Side-chain replacements in a minibinder against bacterial thioredoxin

The target was a bacterial thioredoxin, a small protein that reduces disulfide bonds in other proteins.

Target sequence: MVKDINAEEYEQIKDSKNTVVIDFHATWCGPCKILSPILEELQGEMNDVEFVKLDVDQFPEISGANQVMGVPTVVILKDGEIKERFVGVQPKEVIKEKILAIS

Starting binder, 94 residues: SPNLSPEGRKRLRQQRFVDFVAERFGPENRAVAEQMIARYGEVRSLADVSEEELADLRSIRETFGLYPSSELTPEESQKALASFFRGFRYFLDN

Predicted complex (target, then binder):
């Protein structure tokens, strides 16, 4: 299961040396429910990659700092730097290739 | 040259929003982003706008390709608009 993190956990993970995939989501967001199982599959396949999610309604300042204007938005970090940002659902293999290119 | 006055900083934040919209949602949306700033840049809450203005903001959101209306209930559409407007305010205030 991809962990829903709070602000303290975000501060710890944003500077991780691992590749970090952050799923910015909302409980009312239909497409978020389509993306979630895709990311869970990738988490199971990619042990070196940290997968987390963050609720944009609970943490609007973190979402704003990451330039999130819509959900779902996926942000991929490496060494504390944003390497990729995309909005909406993407096919599993497209997301996997983006993560591998960064890792 | 960049203006570091309060007015210059405001203009810089507005330009960052326009550039973000053009870069992420397509350069054709630059003019729409400028119009959004002109019409709603001083609006602090969606509670303060008319029904016509809410419809305009939904149209702008859809023009940027965010949250296709056909896939949202009316309640979900209102939450999506609130989230969209919150992002806009963040750009203009920071």
């Amino acid at each position: 299961m991809v962990k829903d993190i709070n602000a303290e956990e975000y501060e710890q993970i944003k500077d991780s040396k691992n590749t970090v995939v952050i799923d910015f989501h909302a409980t009312w967001c239909g497409p978020c429910k389509i993306l979630s199982p895709i990311l869970e599959e990738l988490q199971g396949e990619m042990n070196d990659v940290e997968f987390v999610k963050l609720d944009v309604d609970q943490f609007p300042e973190i979402s704003g700092a990451n330039q999130v204007m819509g959900v779902p938005t996926v942000v991929i970090l490496k060494d504390g730097e944003i390497k990729e940002r995309f909005v909406g659902v993407q096919p599993k293999e497209v997301i996997k290739e983006k993560i591998l290119a960064i890792s | 040259s960049p203006n570091l006055s309060p007015e210059g900083r405001k203009r810089l934040r507005q330009q960052r929003f326009v550039d973000f919209v053009a870069e992420r949602f397509g350069p054709e949306n630059r003019a729409v982003a400028e119009q959004m700033i002109a019409r709603y840049g001083e609006v602090r809450s969606l509670a303060d706008v008319s029904e016509e203005e809410l419809a305009d903001l939904r149209s702008i959101r859809e023009t940027f390709g965010l949250y296709p209306s056909s896939e949202l209930t009316p309640e979900e559409s209102q939450k999506a608009l609130a989230s969209f407007f919150r992002g806009f305010r963040y750009f203009l205030d920071n």

The site on thioredoxin comprised loop residues Trp28, Val56, Asp57 and Gln67 to Gly70, helical segments around Pro31 and from Pro60 to Ala65, and a strand from Arg85 to Val87. The binder faced it with helix 1, helix 4 and a loop. Each step made one replacement in the binder and was compared with the baseline, the best design up to that point. All structures and outcomes were computed, and none was measured in an experiment.

Step 1. Tyr90Arg replaced a helix 4 ring that lay against the target's Gly64 and Ala65. The variant was a poorer predicted binder. It could not be placed on the target with confidence, but these small residues probably offer a surface better suited to a flat ring than to a flexible, charged chain.

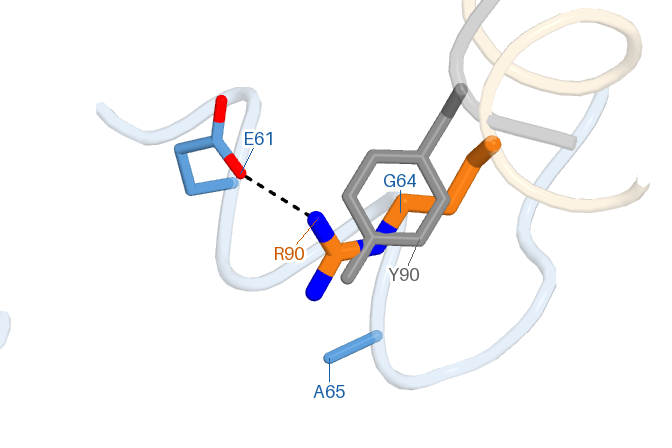
Tyr90Arg near the target's Glu61, Gly64 and Ala65, with the old side chain in gray, the new one in orange and target residues in blue. Here and below, any dashes link polar atoms that lie close in one sampled model; the discussion ignores those that don't recur across predictions.

Step 2. Phe84Tyr added a hydroxyl to a helix 4 ring resting on the target's Met69. The modelled interaction got weaker. No reliable pose emerged, though the cost of burying a polar group against methionine is a plausible cause.

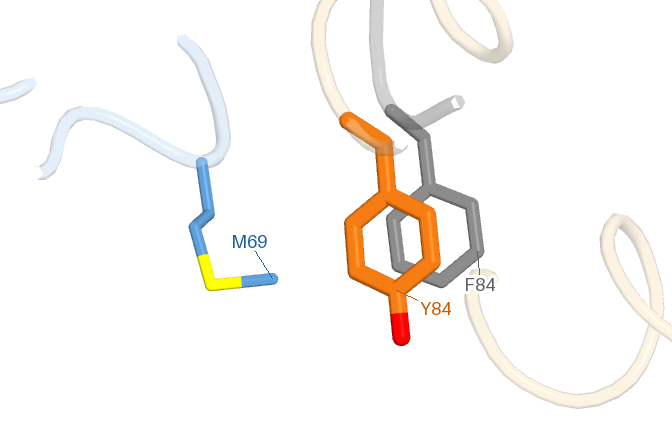
Phe84Tyr beside the target's Met69.

Step 3. Arg86Met replaced a helix 4 arginine that formed a salt bridge with the target's Asp57, hydrogen-bonded to the backbone of Val56 and lay against Pro60. Predicted binding weakened. The new pose was uncertain, but methionine can make neither polar contact, and this baseline may have depended on them.

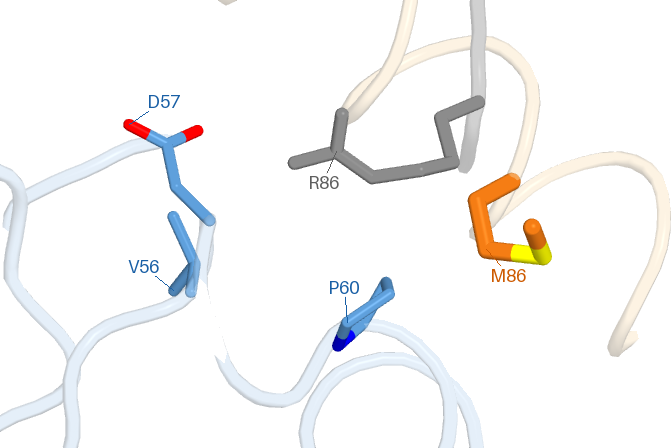
Arg86Met with the target's Val56, Asp57 and Pro60.

Step 4. Gln15Glu put a negative charge at a helix 1 position with no consistent target contact. The modelled interaction was essentially unchanged, and the baseline stood. Glutamate made no lasting contact either, which probably explains why its charge mattered little.

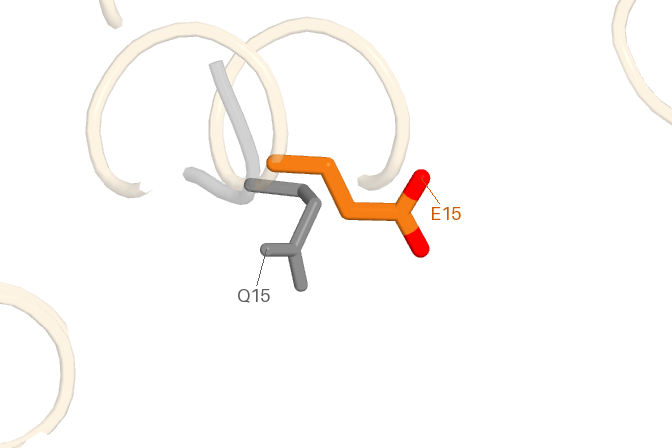
Gln15Glu, with no target residue near enough to be drawn.

Step 5. Leu66Ser shortened a loop side chain that grazed the target's Met69, Gly70 and Val87. Predicted binding stayed about level, so leucine was retained. Serine had no steady partner, while the binder's Tyr67 gained the target's Pro31 and lost its packing with Trp28 and Gly70 and its hydrogen bond to the Val71 backbone. The loop apparently had more than one comparable way to sit.

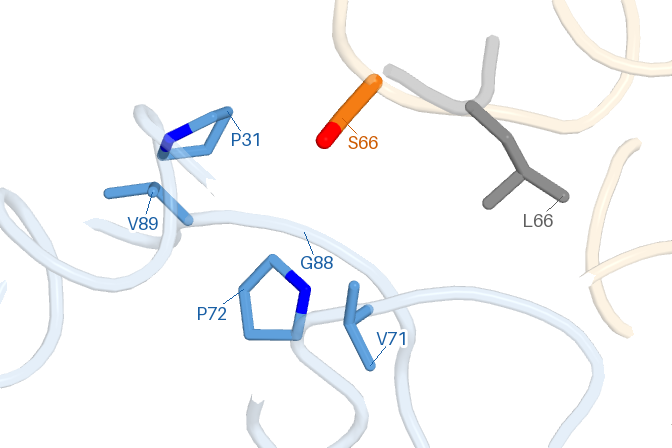
Leu66Ser, with the old binder superimposed on the new pose, near the target's Pro31, Val71, Pro72, Gly88 and Val89.

Step 6. Lys79Tyr exchanged a helix 4 lysine lying along the target's Trp28 for an aromatic residue. The variant was neither a better nor a poorer predicted binder, and it was not adopted. Tyrosine also met Trp28, suggesting that a ring and lysine's hydrocarbon stem served about equally.

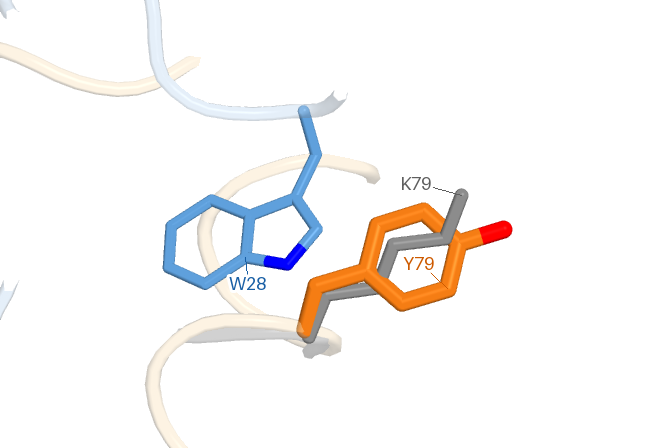
Lys79Tyr beside the target's Trp28.

Step 7. Arg24Gln removed a positive charge in helix 1 that sat close to the target's Arg85. The modelled interaction got stronger, and this variant became the baseline. Glutamine lightly touched Arg85, Phe86 and Val87, and the binder's Phe20 now packed against Arg85. Relief of repulsion between the arginines is the likely reason.

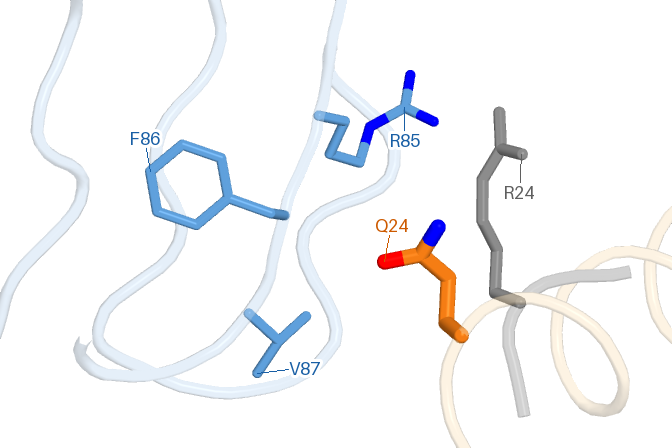
Arg24Gln with the target's Arg85, Phe86 and Val87.

Step 8. Ala80Lys placed a long, charged chain in helix 4 where a methyl group had met the target's Trp28. The result was a far poorer predicted binder. No dependable pose was found, but there was probably too little room for lysine against the tryptophan.

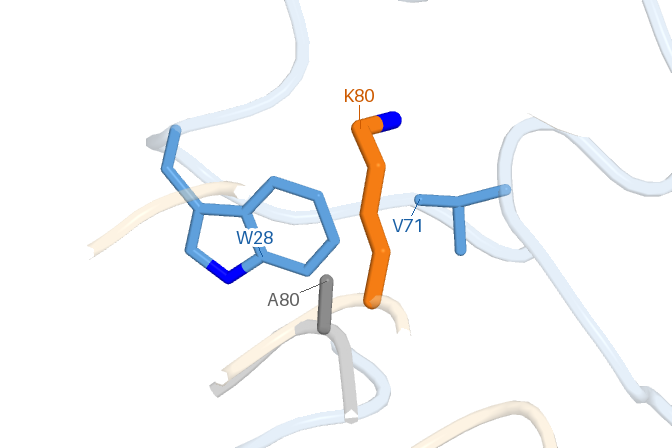
Ala80Lys with the target's Trp28 and Val71.

Step 9. Phe17Ala removed a helix 1 ring that packed against the target's Met69. This weakened the modelled interaction. Alanine made no steady contact, presumably leaving part of the hydrophobic methionine uncovered.

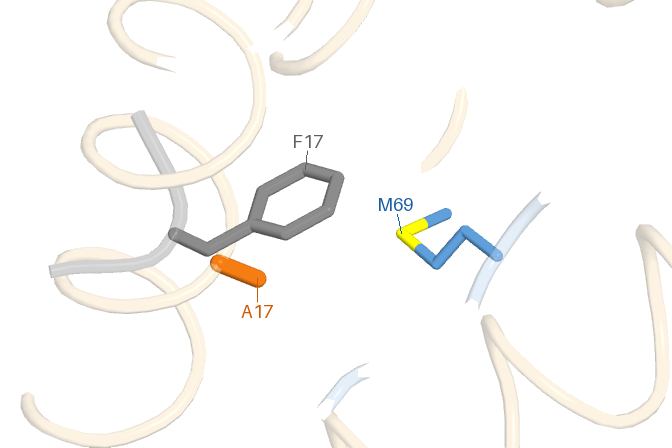
Phe17Ala near the target's Met69.

Step 10. Lys79Glu reversed the charge of the helix 4 residue alongside the target's Trp28. A poorer predicted binder resulted. Glutamate still reached Trp28 but lay near the target's Asp57. Since uncharged tyrosine had been tolerated, repulsion between the acids is a likelier cause than loss of the positive charge.

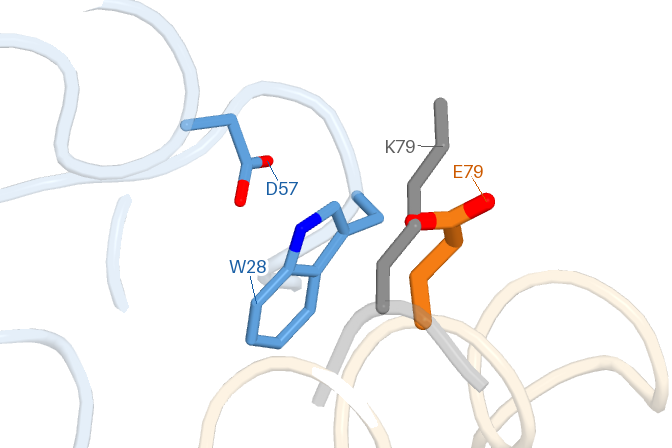
Lys79Glu with the target's Trp28 and Asp57.

Step 11. Ser83Thr added a methyl group to a helix 4 residue in glancing contact with the target's Val56 and Val68. The modelled interaction became much stronger, and the replacement was carried forward. Threonine brushed the same valines as well as Asp57, Met69 and Gly70. The binder's Leu72 gained packing with the target's Trp28, and its Lys79 with Asp57, while its Tyr67 lost contact with Trp28 and Val71, including the backbone hydrogen bond. Threonine may have filled a small gap and reseated the binder, although its light contacts alone do not explain so large a gain.

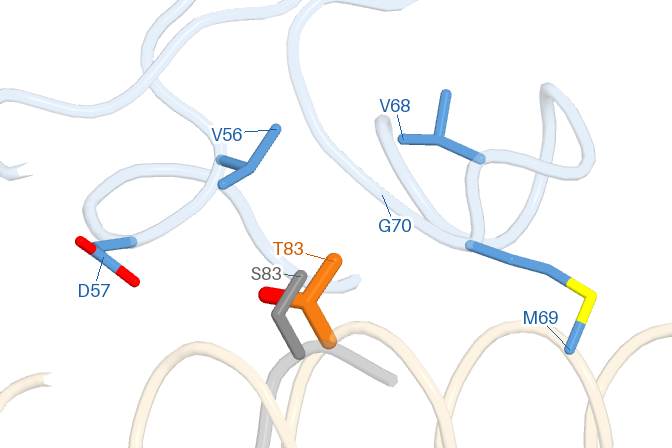
Ser83Thr among the target's Val56, Asp57, Val68, Met69 and Gly70.

Step 12. Gly87Phe introduced a ring where helix 4 only just reached the target's Val68 and Met69. Predicted binding fell sharply. Phenylalanine packed against both, and against Val56 and Ser63. The binder's Tyr67 and Arg86 regained backbone hydrogen bonds to the target's Val71 and Val56, but its Leu66, Leu72 and Lys79 lost their packing with Gly70, Trp28 and Asp57, respectively. Despite its own new contacts, the ring probably wedged the binder out of a better position.

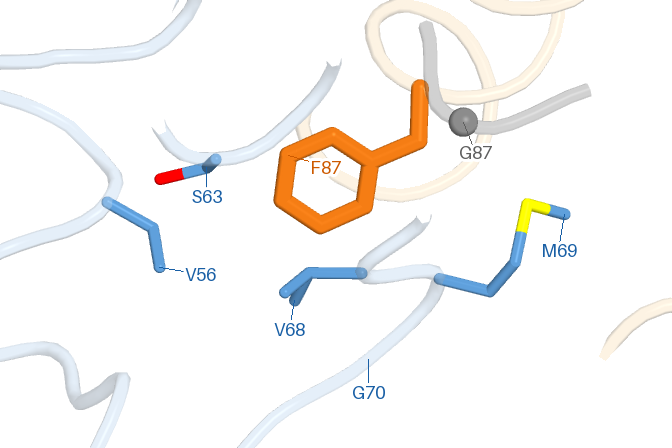
Gly87Phe among the target's Val56, Ser63, Val68, Met69 and Gly70.

Step 13. Phe91Met replaced a helix 4 ring that, in this baseline, rested on the target's Gln67. The variant was a better predicted binder and became the baseline. Methionine kept the contact with Gln67 and also reached Met69, perhaps because a flexible nonpolar chain followed the surface more closely than a rigid ring.

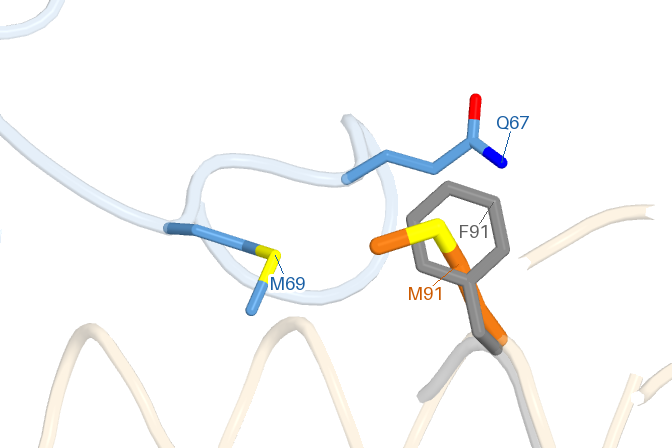
Phe91Met with the target's Gln67 and Met69.

Step 14. Gln24Asn shortened the helix 1 side chain that by now packed against the target's Arg85. The modelled interaction held about steady, and glutamine stayed. Asparagine also met Arg85, and the binder's Thr83 settled against the target's Val68. Either neutral amide seemed sufficient to avoid repulsion.

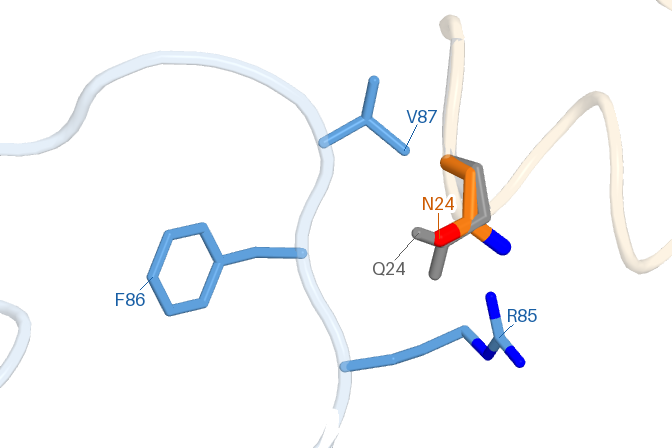
Gln24Asn with the target's Arg85, Phe86 and Val87.

Step 15. Arg86Val put a short, branched residue in helix 4 where arginine lay against the target's Pro60 and Gly64. Predicted binding hardly changed, so the baseline was kept. Valine retained the Pro60 contact, and the binder's Thr83 packed against the target's Val56. Unlike in step 3, the arginine had no salt bridge to lose, which may explain the tolerance, though both the baseline and the substitute differed.

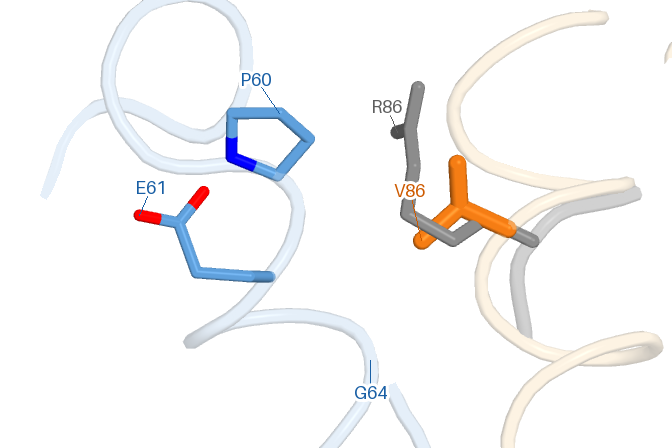
Arg86Val with the target's Pro60, Glu61 and Gly64.

Step 16. Met91Arg brought a positive charge to the helix 4 position touching the target's Gln67 and Met69. The modelled interaction got weaker. Arginine packed against Gln67 and hydrogen-bonded to its backbone, but it lost Met69 and approached the target's Arg85. Repulsion and lost nonpolar contact probably outweighed the new bond.

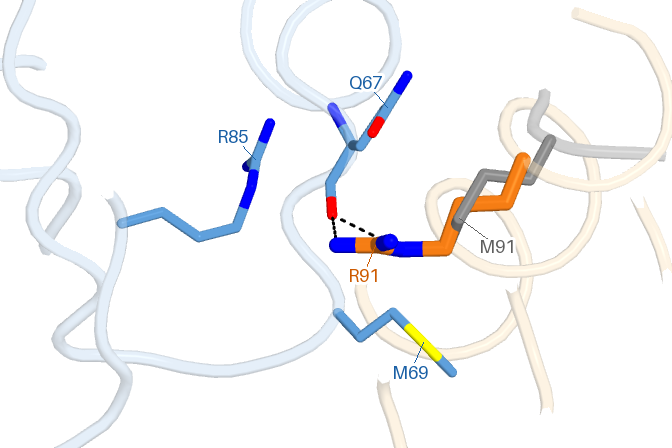
Met91Arg with the target's Gln67, Met69 and Arg85.

Step 17. Tyr90Phe removed the hydroxyl from the helix 4 ring over the target's Gly64 and Ala65. The variant was a comparable predicted binder, and tyrosine was retained. Phenylalanine covered the same residues, which, together with step 1, suggests that the ring was what mattered.

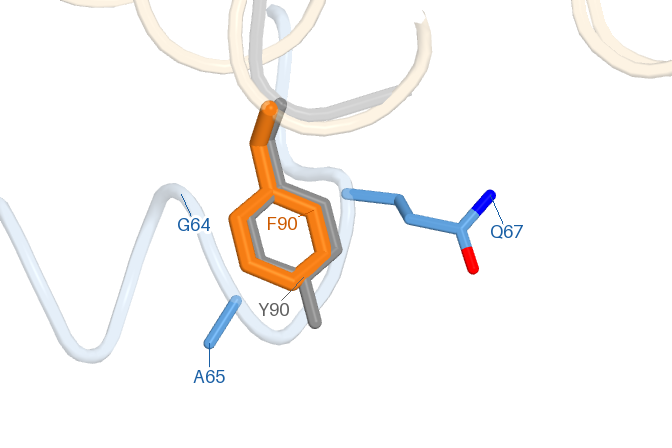
Tyr90Phe with the target's Gly64, Ala65 and Gln67.

The best design was that of step 13, carrying Arg24Gln, Ser83Thr and Phe91Met. It was a far better predicted binder than the start, and its interface was modelled with confidence.

Final sequence: SPNLSPEGRKRLRQQRFVDFVAEQFGPENRAVAEQMIARYGEVRSLADVSEEELADLRSIRETFGLYPSSELTPEESQKALATFFRGFRYMLDN

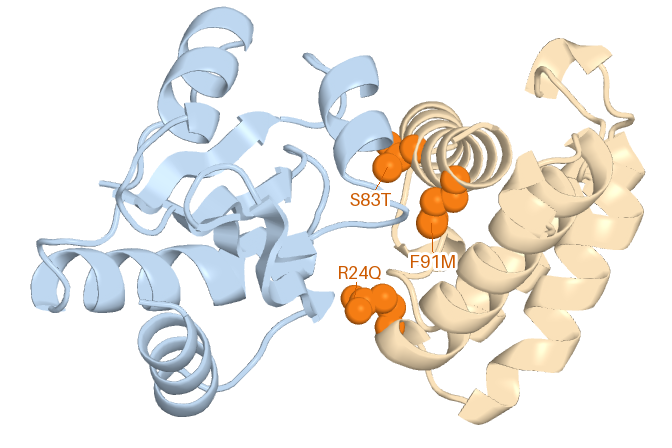
The final complex, with thioredoxin in pale blue, the binder in pale orange and the side chains that differ from the start as orange spheres.

The predictions favored a largely nonpolar interface organized around the target's Met69 and Trp28. The binder's Phe17, Phe25, Phe84 and Met91 surrounded the methionine, while its Leu72, Glu76, Lys79 and Ala80 met the tryptophan. On the binder, the preferred residues were phenylalanine at 17 and 84, a flexible nonpolar chain at 91, an aromatic ring at 90 and a neutral amide at 24. Where helix 4 ran close to the target, small residues did best: alanine at 80, threonine at 83 and glycine at 87. Positions 15 and 66 tolerated the replacements tried, as did 86 in a baseline without its salt bridge. The predictions argued against bulk at 80 or 87, a hydroxyl at 84, loss of the ring at 17 or 90, and like charges near the target's Arg85 or Asp57.